# Edits to a helical minibinder against a CBM20 domain-containing protein

The binder covered a patch of β-strands on a CBM20 domain-containing protein from Bacteroidota. Aromatic and aliphatic side chains formed the middle of this surface, and loops rich in charged and polar residues bordered it.

Target sequence: MKKVKFYFKLTSKGSLNNVFFYPEKEDTKIRLKVDSEGKKWESTEFELLVEDPFDYSLTVFGVSGTKWEAELKLVNKEGRHSFIKWEGVTGDTRRNISKRTKPVKNIPKDLTS

Starting binder, 64 residues: DLADVLSALRFFARENGLSADEVAREFLAYYARMQRENGAKGKSYRFLMRTMDEFIDLVLKRHQ

Predicted complex (target, then binder):
């Protein structure tokens, strides 16, 4: 168990109603700021406890058919490094919703130290 | 927080042909009941997020 610093960003081709990203194994609120068009959703840097597997939930609300992509980056002294990438289209899970919850296994220890 | 969840649920309701006010009110009642049944755990942000997700599934199942 280590506390690791992260940064989250999601962009979309069309306006989204809301984006929720949260860890499953701790009670940490990750506030996302949204641009004026609802197409860029971005956190500040935040800390989470990292276990293997890393459990999270990402839920995207928007008119079905809106393409989006997202990335969770690890942050260390060397900068921000890609950790998880997602892409999808709203409506791919439920009407007007995209959801992603697949745990990440085999977390690179060199990025978390 | 709760305000963002209500906004998302109102959007969800409108896009599914349901009353946004009724869905929001129903969620608030559901969430309050779940909080009472779960004590201290019902106060967490994670609990709010899980409750929102469960509620959406219940509403969609009801309206199949």
């Amino acid at each position: 168990m280590k506390k690791v610093k992260f940064y989250f960003k999601l962009t979309s081709k069309g306006s989204l109603n809301n984006v929720f990203f949260y860890p499953e194994k701790e009670d940490t609120k990750i506030r996302l700021k949204v641009d004026s068009e609802g197409k860029k959703w971005e956190s500040t840097e935040f800390e989470l406890l990292v276990e293997d597997p890393f459990d999270y939930s990402l839920t995207v609300f928007g008119v079905s058919g809106t393409k989006w992509e997202a990335e969770l980056k690890l942050v260390n002294k060397e900068g921000r490094h890609s950790f998880i990438k997602w892409e999808g289209v709203t409506g791919d899970t439920r009407r007007n919703i995209s959801k992603r919850t697949k745990p990440v296994k085999n977390i690179p220890k060199d990025l978390t130290s | 927080d709760l305000a963002d969840v209500l906004s998302a649920l109102r959007f969800f309701a409108r896009e599914n042909g349901l009353s946004a006010d009724e869905v929001a009110r129903e969620f608030l009642a559901y969430y309050a009941r779940m909080q009472r049944e779960n004590g201290a755990k019902g106060k967490s942000y994670r609990f709010l997020m899980r409750t929102m997700d469960e509620f959406i599934d219940l509403v969609l199942k009801r309206h199949q």

All structures and binding outcomes described here were predicted by computation, and none was measured in an experiment.

Helices 1 and 3 of the binder lay across the target's Phe20, Tyr22, Phe61 and Ile97, with salt bridges to its Glu24, Lys29, Arg94 and Lys99. Each candidate was made from, and compared with, the best design so far, called the template.

## Helix 3 and the aromatic patch

Changing Ile56 to Trp in helix 3 gave a candidate predicted to bind much more weakly. The isoleucine had rested against the target's Phe61 and Ile97, and with tryptophan the binder could not be placed reliably. The indole was probably too bulky for that space.

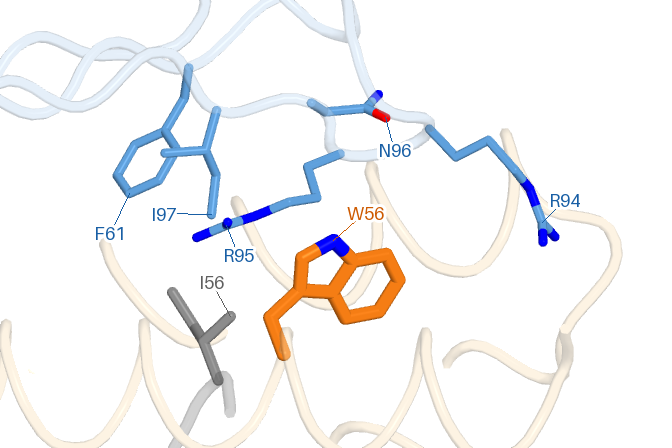
Ile56 to Trp, with the old side chain in gray, the new one in orange and target residues, including Phe61 and Ile97, in blue. Only one of the repeated predictions is pictured each time, with dashes for its possible hydrogen bonds; the description keeps to bonds found in a majority of the models.

Arg46 to Lys, near the start of helix 3, left predicted binding about the same, and the template was retained. Lysine reproduced the packing against the target's Tyr22 and Glu24 and the hydrogen bonds to Glu24 and Asp27, suggesting that either long, positive side chain could serve.

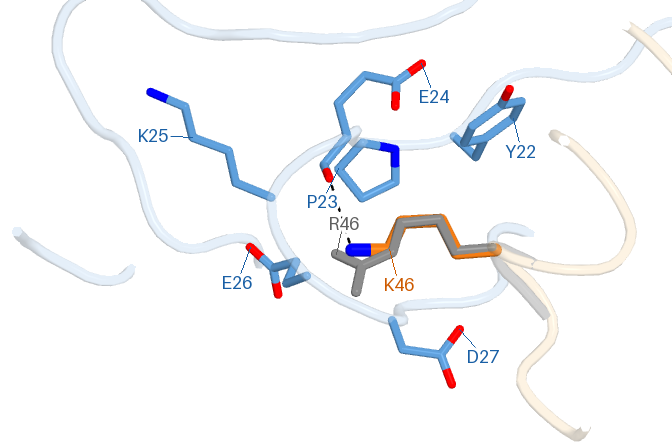
Arg46 to Lys beside target Tyr22, Glu24 and Asp27.

With Met52 changed to Arg in the middle of helix 3, the binder was predicted to bind more tightly. Methionine had lain against the target's Phe20 and Phe61, whereas arginine contacted Phe61 and Thr59 and hydrogen-bonded to the latter. Its aliphatic stem may have preserved packing while its tip reached a polar partner. The binder's Tyr45 and Arg46 also gained contacts with target Tyr22 and Glu26, respectively. This candidate became the template.

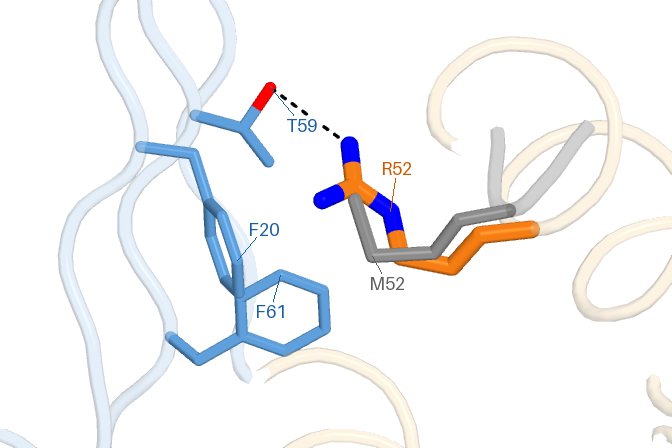
Met52 to Arg with target Phe20, Thr59 and Phe61.

A candidate carrying Ile56 to Phe was predicted to bind more weakly. The ring kept contact with target Ile97 but not Phe61, which also lost its contact with the binder's Phe11. New contacts from helix 1 to target Asn96 apparently did not compensate. As with tryptophan, an aromatic ring seemed to fit less well than compact, branched isoleucine.

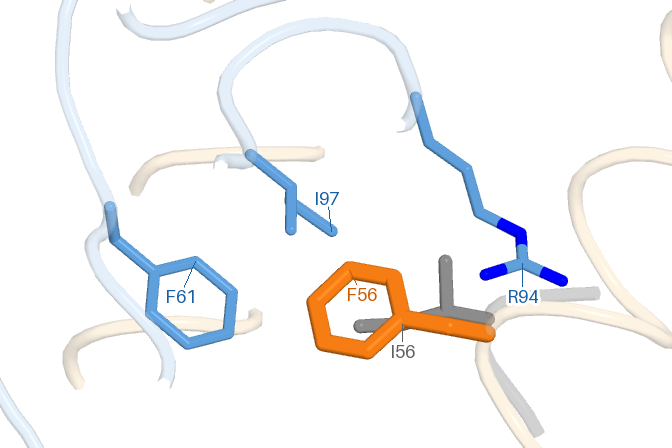
Ile56 to Phe near target Phe61, Arg94 and Ile97.

## The polar border

Asp1 to Glu at the N-terminus, combined with Arg50 to Tyr in helix 3, produced a binder predicted to bind far more weakly. The original residues had formed salt bridges with target Lys29 and Glu24, respectively, and the candidate had no dependable binding geometry. Losing the positive charge at position 50 was a plausible cause, but neither edit was examined alone.

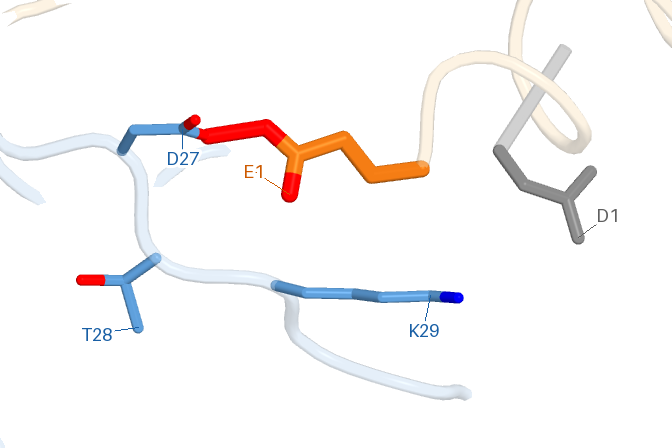
Asp1 to Glu next to target Asp27, Thr28 and Lys29.

Predicted binding was essentially unchanged by Asn16 to His, at the end of helix 1. Asparagine had only grazed target Arg95 and Asn96, while histidine lay against Arg95 and hydrogen-bonded to its backbone and to Asn96. The added contacts brought no evident benefit, and the template stayed as it was.

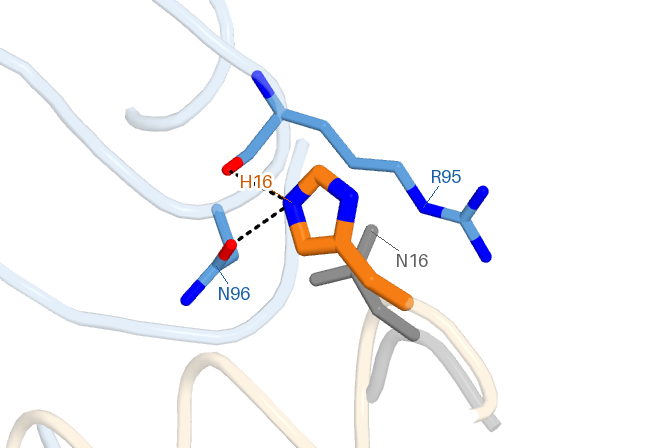
Asn16 to His beside target Arg95 and Asn96.

Ser7 to Thr, in helix 1, made no appreciable difference to predicted binding and was not kept. Serine had brushed target Asn17, and threonine brushed both Asn17 and Asn18, so the extra methyl group seemed to find little to rest on.

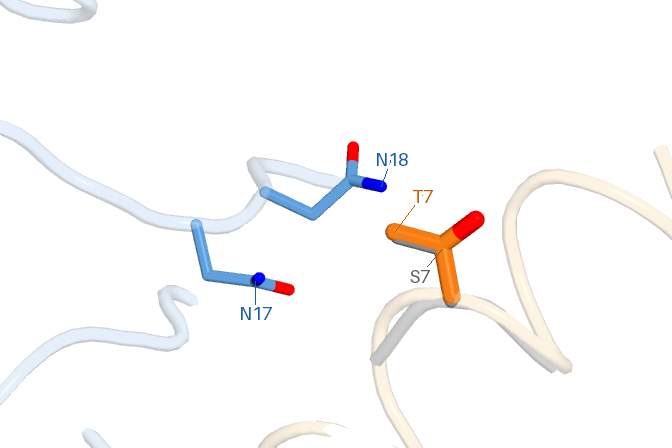
Ser7 to Thr near target Asn17 and Asn18.

## The surface around target Phe61 and Asn96

When Phe11 in helix 1 was changed to Tyr, the binder was predicted to bind much more weakly. Phenylalanine had nestled among target Asn17, Phe61, Gly62, Val63 and Asn96. Tyrosine hydrogen-bonded to the Val63 backbone but packed only against Asn17 and Gly62. Accommodating the hydroxyl probably drew the ring out of its seat.

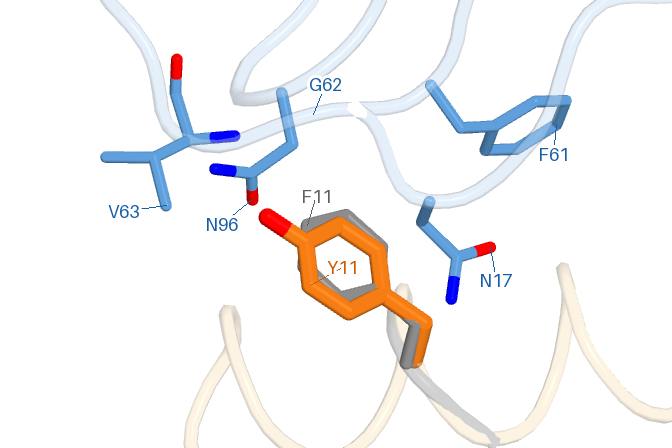
Phe11 to Tyr among target Asn17, Phe61, Gly62, Val63 and Asn96.

Ala8 to Arg, one turn earlier, also made predicted binding far weaker. Alanine's methyl group had sat against target Phe20 and Phe61, and no reliable complex emerged with arginine. The helix likely approached these rings too closely to admit a long, charged side chain.

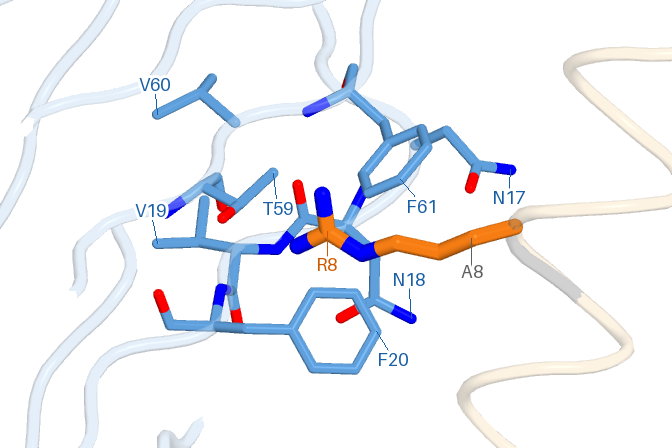
Ala8 to Arg, with the candidate laid onto the template's pose, near target Phe20, Thr59 and Phe61.

The pairing of Glu15 to Asn in helix 1 with Asp57 to Pro in helix 3 was predicted to bind about as tightly as the template, which it did not replace. Asn15 kept the backbone hydrogen bond to target Arg95 and the packing against Asn96. Pro57 gave up the salt bridge to target Arg94, while the binder's Phe12 gained contact with target Ile97. That bridge appeared dispensable, at least in this combination.

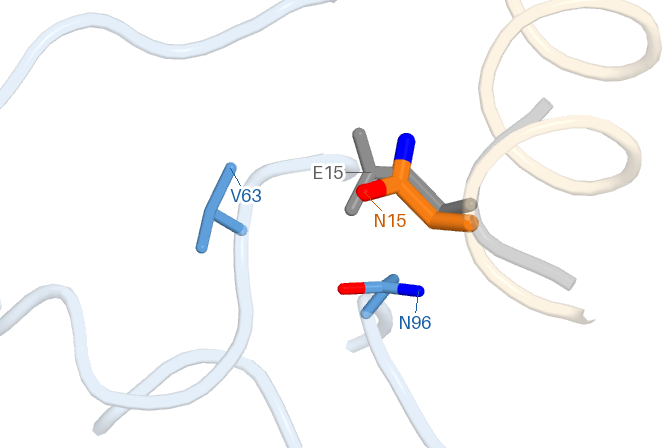
Glu15 to Asn beside target Val63 and Asn96.

Phe11 to Tyr together with Asp57 to Glu yielded a candidate predicted to bind more weakly. Glutamate maintained the bridge to target Arg94. Tyrosine again hydrogen-bonded to the target's Val63 backbone and lost Phe61 and Asn96, although it stayed packed against Val63. Given its effect alone, tyrosine was the likelier cause.

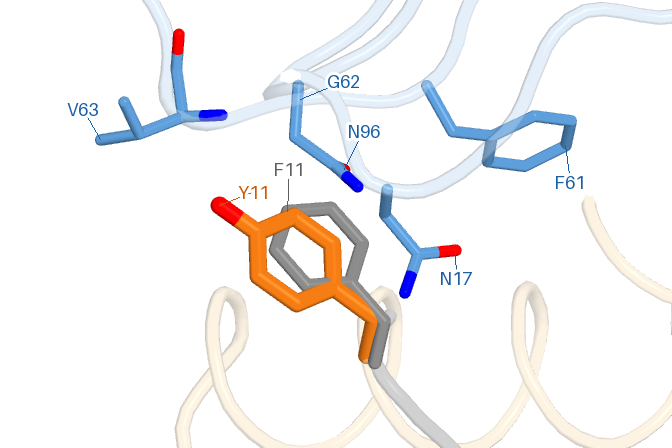
Phe11 to Tyr with target Phe61, Val63 and Asn96.

With Glu15 changed to Asp and Leu60 to Pro, the binder was predicted to bind far more weakly. Aspartate hydrogen-bonded to target Asn96, but the backbone bond to Arg95 disappeared. Position 60, late in helix 3, only skimmed target Arg94 before and after. Elsewhere, the binder's Ile56 gained a backbone hydrogen bond to Arg94, and its Arg46 lost target Glu26. These shifts did not readily explain so large a drop. Proline may have distorted the helix, although the edits were not separated.

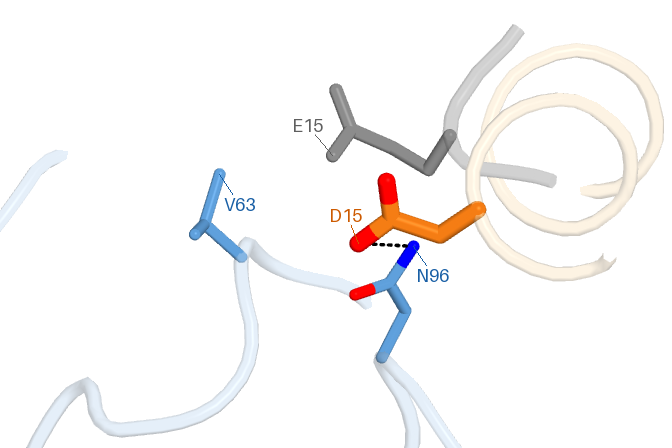
Glu15 to Asp near target Val63 and Asn96.

## Helix 3 beside target Tyr22

Arg46 to Lys, now on the template containing Arg52, again had no clear effect on predicted binding and was set aside. Lysine lacked arginine's contact with target Glu26 but preserved those with Tyr22, Glu24 and Asp27, implying that Glu26 contributed little.

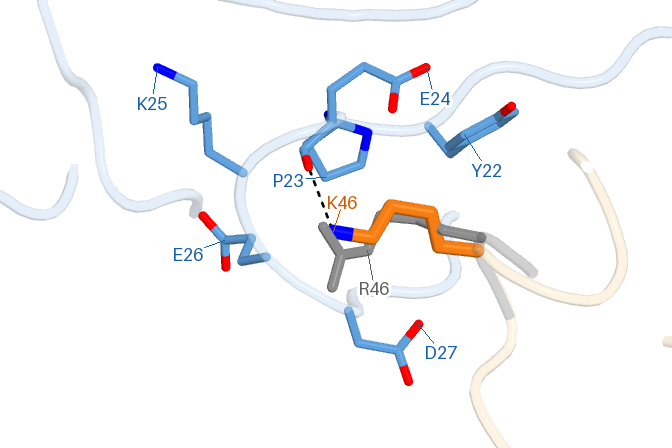
Arg46 to Lys alongside the target segment from Tyr22 to Asp27.

Changing Met49 to Leu, one turn further along, gave a binder predicted to bind more tightly. Both side chains lay against target Phe20 and Tyr22, so the partners alone did not explain the gain. Leucine, being less flexible, may have settled against the rings at a lower entropic cost. The binder's Asp4 also gained a salt bridge to target Lys29, while its Ser44 and Arg46 lost packing against target Asp27 and Glu26, respectively. The edit was carried forward.

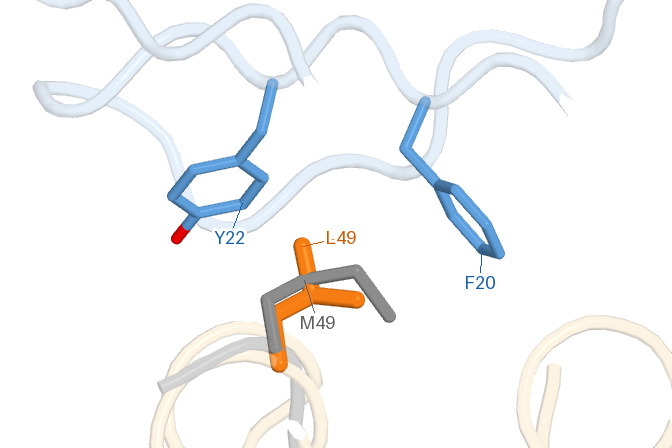
Met49 to Leu with target Phe20 and Tyr22.

## The central patch and its flanking loops

A candidate with Phe12 to Leu and Asn16 to His, both in helix 1, was predicted to bind more tightly and became the template. Phe12 had by then no consistent target contact, whereas leucine reached target Phe61 and Ile97. Histidine rested on target Arg95, which asparagine had only grazed. The binder's Ser7 gained a hydrogen bond to target Asn17, and its Ala8 lost target Phe20. Its Arg52 lost the bond to target Thr59 and lay near the like-charged Lys99. The histidine edit had been neutral on an earlier template, which pointed toward leucine's hydrophobic packing without establishing it as the cause.

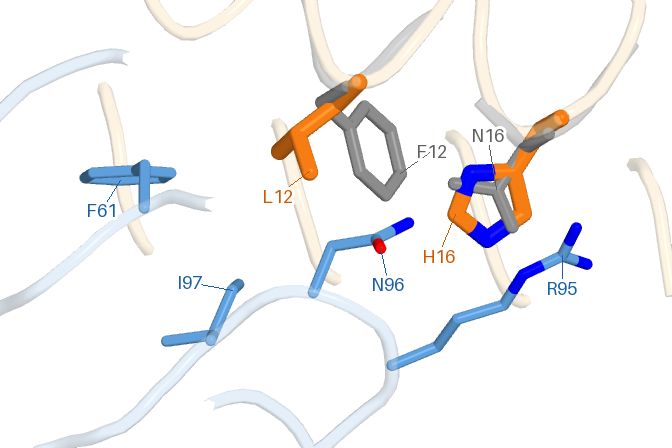
Phe12 to Leu and Asn16 to His with target Phe61, Arg95, Asn96 and Ile97.

After Phe11 was changed to Leu, the binder was predicted to bind much more weakly. Leucine lost all of the ring's contacts, including target Phe61, Val63 and Asn96, and merely brushed Asn18. The binder's Asp1 also parted from target Lys29, and its Asp4 lost the hydrogen bond to Asn18. The broad phenyl ring had probably helped to position helix 1 as a whole.

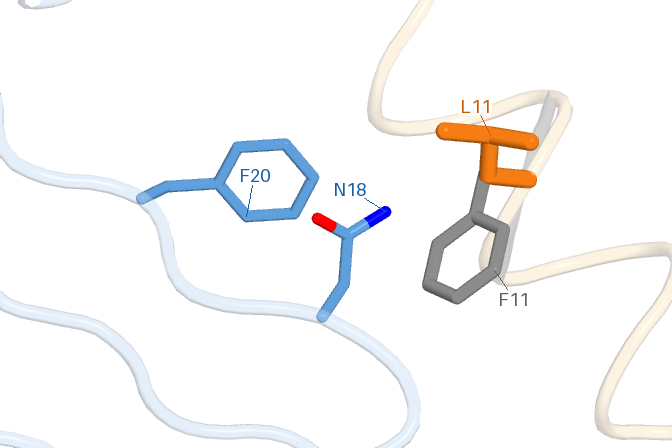
Phe11 to Leu, with the template laid onto the candidate's pose, near target Asn18 and Phe20.

Leu12 to Phe, combined with Arg46 to Leu, weakened predicted binding. Phenylalanine only grazed target Phe61 and did not reach Ile97. Leu46 packed against target Tyr22 and Glu24 and kept its backbone bond to Asp27, but could not supply arginine's hydrogen bonds to Tyr22 and the Glu24 backbone. The binder gained packing against target Phe20 and Asp27, while its N-terminal residues lost contacts with target Asn18 and Lys29. Either edit could have been responsible.

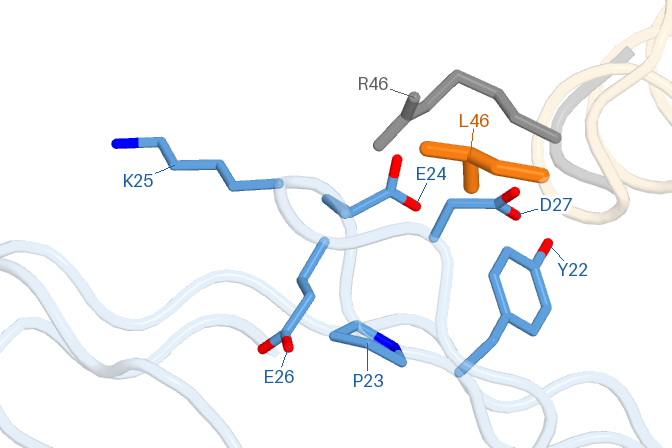
Arg46 to Leu beside target Tyr22, Glu24 and Asp27.

## The interface as a whole

The best design carried Phe12 to Leu, Asn16 to His, Met49 to Leu and Met52 to Arg. It was predicted to bind far more tightly than the starting binder, with a confidently modelled interface.

Final sequence: DLADVLSALRFLAREHGLSADEVAREFLAYYARMQRENGAKGKSYRFLLRTRDEFIDLVLKRHQ

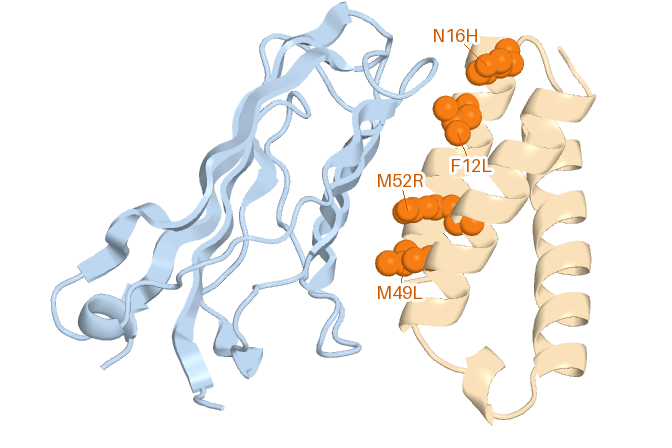
The final complex, with the target in pale blue, the binder in pale orange and side chains that differ from the start as orange spheres.

The predictions favored a closely fitted hydrophobic face over the target's Phe20, Tyr22, Phe61 and Ile97. On the binder, this meant phenylalanine at position 11, a small residue at 8, and branched aliphatic side chains at 49, 56 and probably 12. Arginine was preferred to methionine at 52, although its hydrogen bond to target Thr59 did not persist, and either arginine or lysine suited 46. Acidic residues at 1, 4, 53 and 57 met the target's basic border, though the bridge from 57 seemed optional.

The predictions disfavored aromatic bulk at binder position 56, arginine at 8, and tyrosine or leucine at 11. Paired edits cast less certain doubt on removing the positive charge at 46 or 50 and on placing proline at 60. Overall, they favored preserving the fit around target Phe61 over adding hydrogen bonds at the edge of the site.